Side-chain changes in a minibinder against a PadR family regulator

A tryptophan, with a phenylalanine one helical turn away, marks the middle of the binding site on this target, a PadR family transcriptional regulator from the Terrabacteria group. The binder has 81 residues and three helices. Every structure here, and every gain, loss or tie, is a computational estimate rather than a measurement.

Target sequence: MNTQFKKGVLELIVLKAIVSDDLYGYQLVSRINEVIQVNEGTIYPLLKRLSNDRLLESYLKESTEGPPRKYYHITSLGLERYDALLSEWTDFSDSVNAYLKGVE

Starting binder: SFVRVTEELMKLVKNMKDDMPLFKIFQKVFLKFLKKELKKAKKYEKKHGLPSKKETRKFADYLRKMMNKNFMDFLKKALNN

That aromatic pair, target Trp89 and Phe92, meets the binder's second helix, as does target Phe5. The binder's first and third helices flank target Val96 and Leu100, and the far end of the third covers a nonpolar patch around target Val9 and Ile36. Each trial changes the binder, starting from the best design so far, and only improvements carry forward.

The first trial, Arg4Met/Arg64Leu, is predicted to bind worse than the start. Binder Arg4 only grazes target Tyr99, whereas Arg64 lies against target Asn97 and Leu100. Leucine may suit the polar asparagine poorly, but the variant cannot be placed reliably.

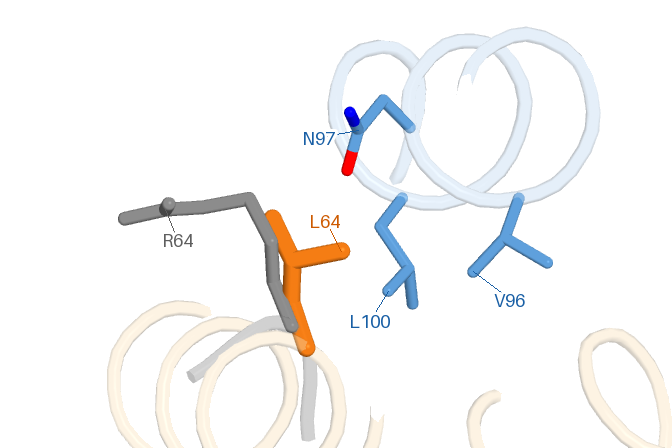
Arg64Leu, laid onto the earlier pose, with the old side chain gray, the new one orange, and target Val96, Asn97 and Leu100 blue. The close-ups each come from a single predicted structure, whose polar contacts are dashed; a bond that most other predictions lack is treated as absent in the text.

Phe23Trp/Leu63Thr is inferior by the score. Binder Phe23 rests on target Glu88 and Trp89, and binder Leu63 on target Leu100. Tryptophan could crowd the first site and threonine underfill the second, though there is no dependable pose to check.

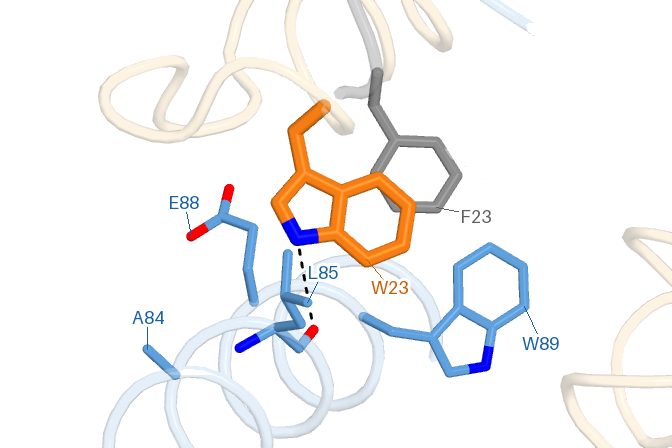
Phe23Trp beside target Leu85, Glu88 and Trp89.

Arg57Phe/Phe71Val/Phe74Val, all on the third helix, is predicted to bind worse. Phenylalanine cannot reproduce the arginine's hydrogen bonds to the backbone of target Leu100, Lys101 and Val103, and the valines replace rings that touch target Trp89 and Phe5. The new pose is uncertain, and any of these changes could be responsible.

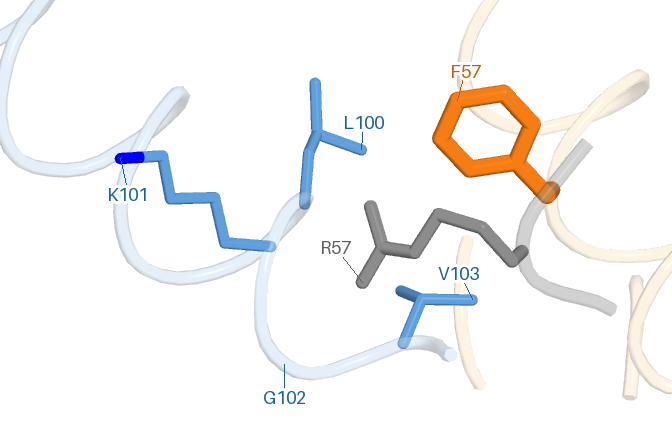
Arg57Phe near target Leu100, Lys101 and Val103.

Phe23Met/Ile25Glu, on the second helix, is predicted to bind better and becomes the best design so far. Methionine keeps the packing on target Glu88 and Trp89 and reaches Phe92 too, although a backbone hydrogen bond to Glu88 goes. Binder Glu25 leaves target Asn2 but stays on Phe5. A flexible chain may fit the aromatic pair better than a ring, but the two changes are not tested separately.

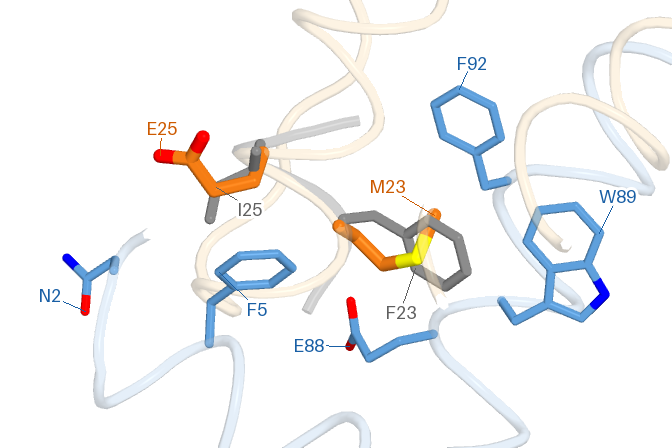
Phe23Met/Ile25Glu with target Asn2, Phe5, Glu88, Trp89 and Phe92.

With Leu9Phe/Pro21Leu, predicted binding is worse. Binder Leu9 sits against target Val96 and Tyr99, and binder Pro21 against target Phe5. Both replacements add bulk, but without a trustworthy pose, crowding is only a guess.

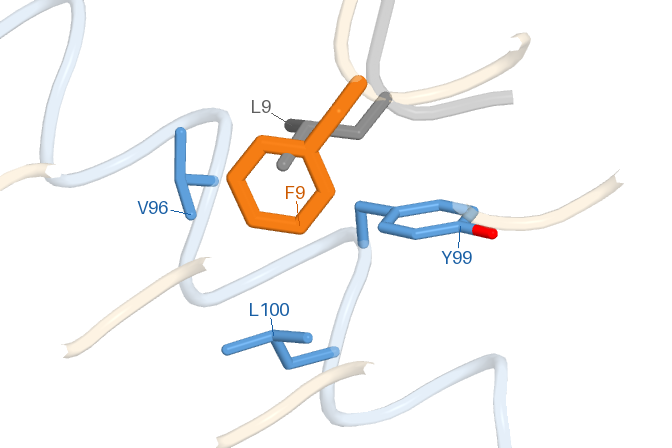
Leu9Phe beside target Val96, Tyr99 and Leu100.

Leu9Val/Phe26Ile/Asn81Asp comes out inferior by the score. Valine trades target Val96 for Leu100, and the binder's last residue brushes target Lys6 either way. The likelier cost is at binder position 26, where a ring spanning target Trp89 and Phe92 gives way to an isoleucine that hardly reaches Trp89.

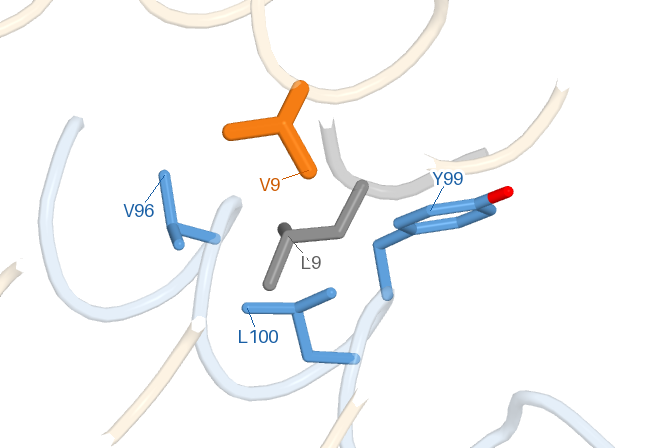
Leu9Val beside target Val96, Tyr99 and Leu100.

Leu22Phe/Arg64Gln is superior by the score, and both changes carry forward. Where leucine touches target Val9, the ring also reaches Phe5, Gly8, Leu12, Leu85 and Glu88, apparently filling a broad recess between target helices. Binder Gln64 stays against target Asn97 and adds a hydrogen bond, a natural pairing of amides. Either could supply the gain.

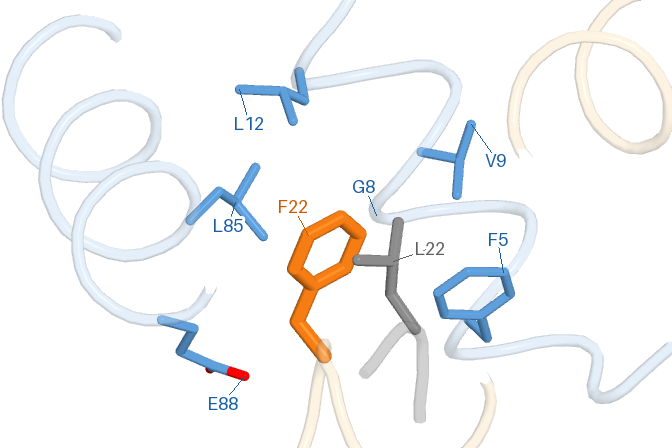
Leu22Phe among target Phe5, Gly8, Val9, Leu12, Leu85 and Glu88.

Met16Tyr/Asp19Ser/Leu79Ala is predicted to bind better, giving a new best design so far. In the binder's loop, Tyr16 keeps the packing on target Phe92 and adds hydrogen bonds to the backbone of Asp91 and Phe92. Serine only skims target Glu88 but removes a negative charge near it, while binder Met20 settles onto target Ala84 and Leu85. Alanine gives up target Leu10, Ile13 and Ile36, keeping Val38, so gains in the loop may outweigh that lost packing.

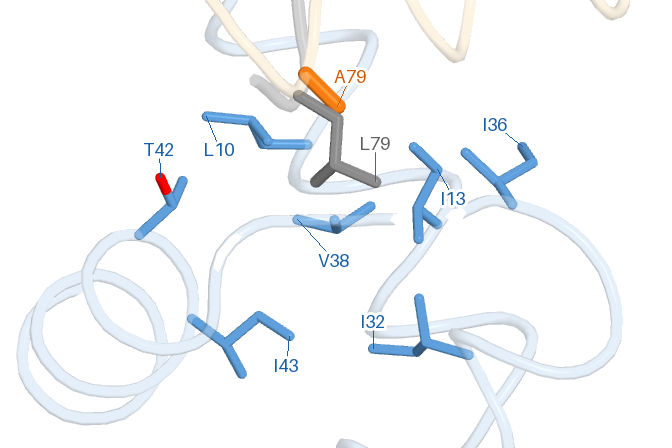
Leu79Ala facing target Leu10, Ile13, Ile36 and Val38.

Leu12Pro/Tyr16Phe/Arg57Pro is predicted to bind far worse. Binder position 12 loses target Ser95 and Val96, and positions 16 and 57 both lose their hydrogen bonds to the target backbone. The prolines also fall within helices, which they probably distort, so the cost of the missing tyrosine hydroxyl cannot be separated out.

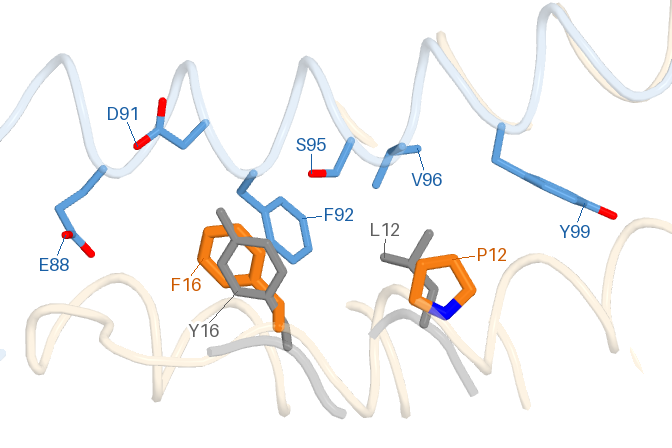
Tyr16Phe and Leu12Pro along target Asp91, Phe92, Ser95 and Val96.

Gln64Ile/Phe71Leu is far inferior by the score. Isoleucine leaves target Asn97 for Leu100, and leucine still touches target Trp89. Losing a polar partner and an aromatic pairing may both matter, and binder Tyr16 also loses its bond to target Asp91.

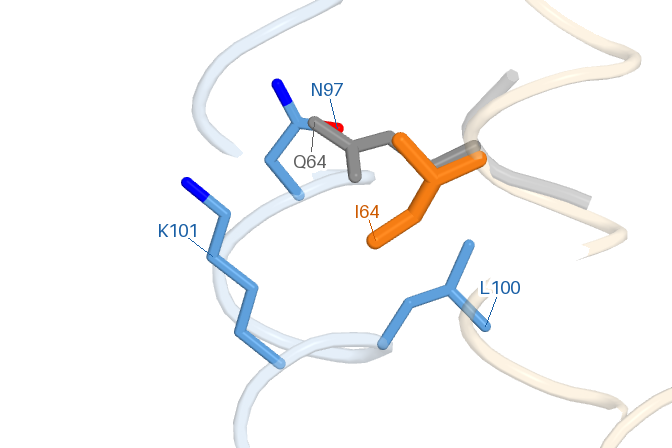
Gln64Ile near target Asn97, Leu100 and Lys101.

For Leu12Ala/Phe71Ala, predicted binding is much worse. Binder Ala12 falls short of target Ser95 and Val96, while binder Ala71 still meets target Trp89 but has little surface to offer. Alanine suits helices, so lost packing is a likelier cause than a disturbed fold.

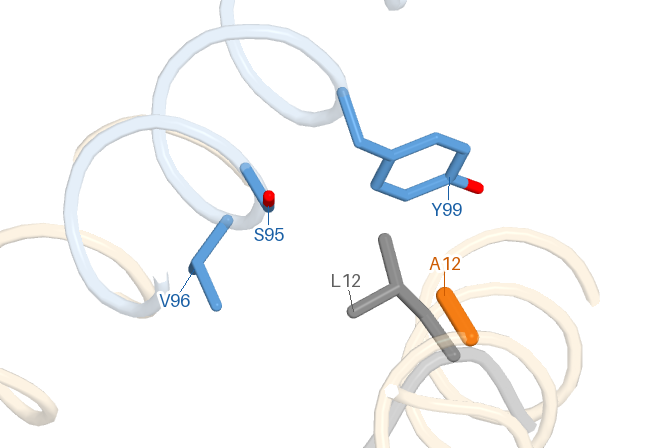
Leu12Ala opposite target Ser95, Val96 and Tyr99.

Met20Glu/Arg57Lys is about level by the score and is not kept. Glutamate loses target Ala84, retains Leu85 and Glu88, and forms a salt bridge with Arg81. Lysine drops the arginine's backbone hydrogen bonds and just grazes target Val103. A gain may be offsetting a loss, or neither change may matter much.

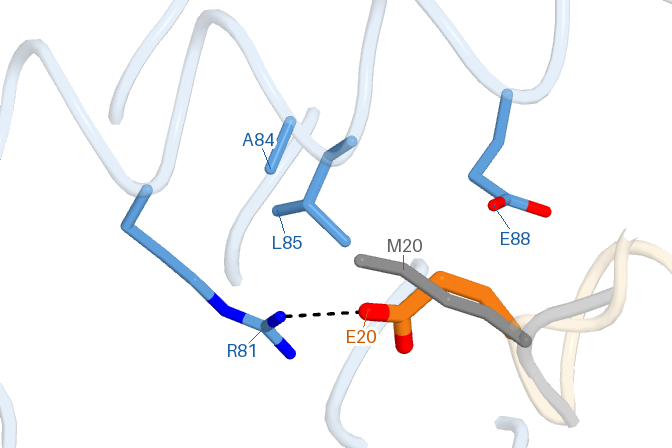
Met20Glu with target Arg81, Ala84, Leu85 and Glu88.

Met20Asn/Lys76Trp is predicted to bind far worse. Asparagine hydrogen-bonds to target Glu88 but abandons Ala84 and Leu85, and binder Phe22 also slips off target Leu85 and Glu88. Tryptophan keeps target Ile36 and adds Gln37. The short asparagine seems the likelier culprit, since the longer methionine and glutamate both reach Leu85.

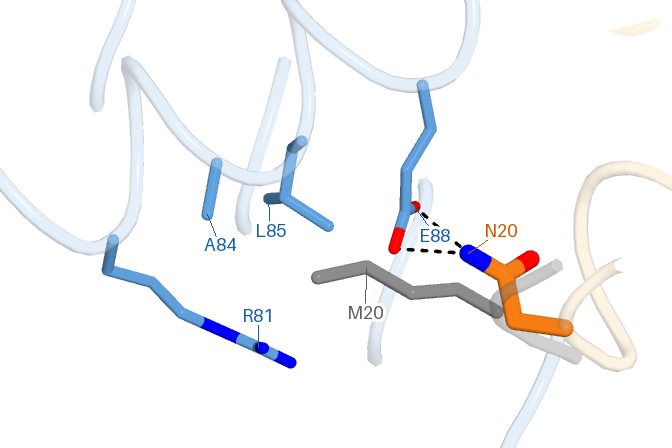
Met20Asn with target Arg81, Ala84, Leu85 and Glu88.

Lys17Gly/Met67Arg/Asn81Asp proves far inferior by the score. Binder Met67 lies among target Trp89, Phe92, Ser93 and Val96. Arginine gains hydrogen bonds to target Ser93 and Asn97 but loses Phe92, and a charge in this largely nonpolar spot is probably costly. Glycine may also loosen the binder's loop, and the aspartate variant loses a backbone hydrogen bond to target Lys6.

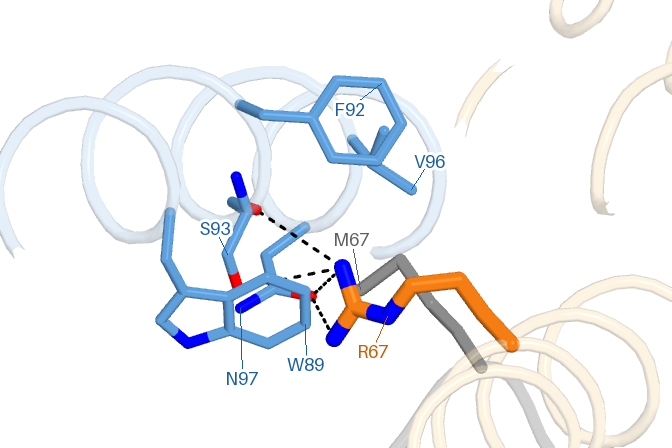
Met67Arg among target Trp89, Phe92, Ser93, Val96 and Asn97.

Phe74Met/Leu75Ile is predicted to bind worse. Methionine holds target Phe5 but loses Val9, while isoleucine adds target Ile13 to Val9 and Ile36. Binder Phe22 also comes away from target Val9, suggesting that thinner coverage there outweighs the added contact.

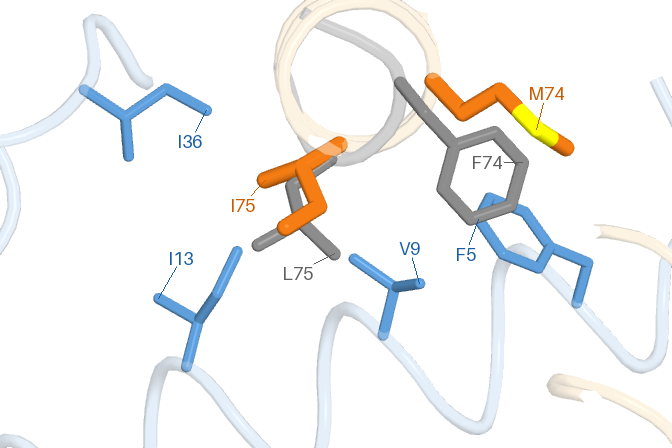
Leu75Ile and Phe74Met against target Phe5, Val9, Ile13 and Ile36.

Lys53Arg/Phe74Val is far inferior by the score. Arginine scarcely reaches target Glu104, where lysine rests against it. Valine keeps target Phe5 but loses Val9, and binder Leu75 leaves target Ile36. This again suggests a need for the ring at binder position 74, though the contacts do not fully explain so large a drop.

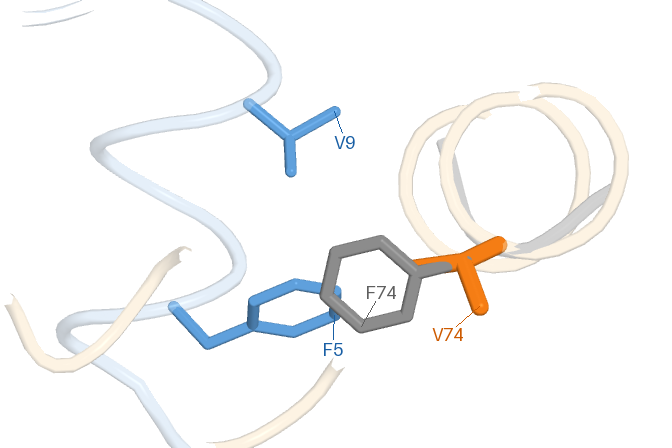
Phe74Val against target Phe5 and Val9.

The best design overall is the one from the eighth trial, carrying Met16Tyr/Asp19Ser/Leu22Phe/Phe23Met/Ile25Glu/Arg64Gln/Leu79Ala. It is predicted to bind far better than the start, with a confidently modelled interface.

Final binder: SFVRVTEELMKLVKNYKDSMPFMKEFQKVFLKFLKKELKKAKKYEKKHGLPSKKETRKFADYLQKMMNKNFMDFLKKAANN

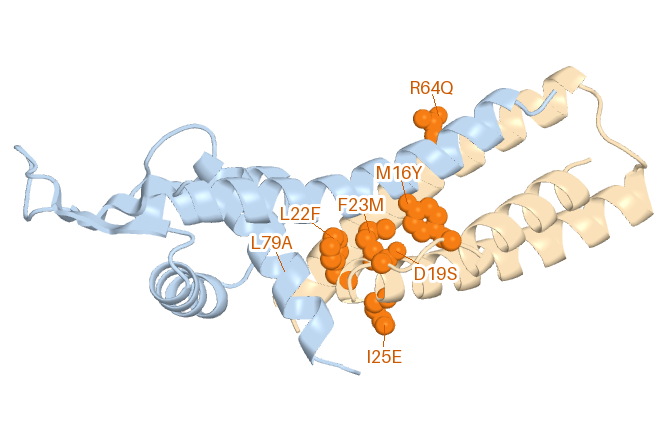
The final complex, with the target pale blue, the binder pale orange, and side chains that differ from the start as orange spheres.

The predictions favor a binder that wraps target Trp89 and Phe92 in nonpolar side chains, with methionine at binder positions 23 and 67 and phenylalanine at 26 and 71. They also favor rings at binder 22 and 74 over target Phe5 and Val9, and leucines at binder 9 and 12 against target Val96. Around this core, the preferred polar groups have specific partners: binder Tyr16 at the backbone of target Asp91 and Phe92, and binder Gln64 beside target Asn97. Binder position 20 appears to need enough length to reach target Leu85. Binder Arg57 bonds to the backbone near the target's end, although lysine is tolerated there alongside Glu20.

Because changes always come in groups, each preference is an inference. Taken together, the predictions argue against shrinking the core leucines or the rings at binder 26, 71 and 74, and against prolines within helices, a charge at 67, an aliphatic side chain at 64 or a short polar one at 20.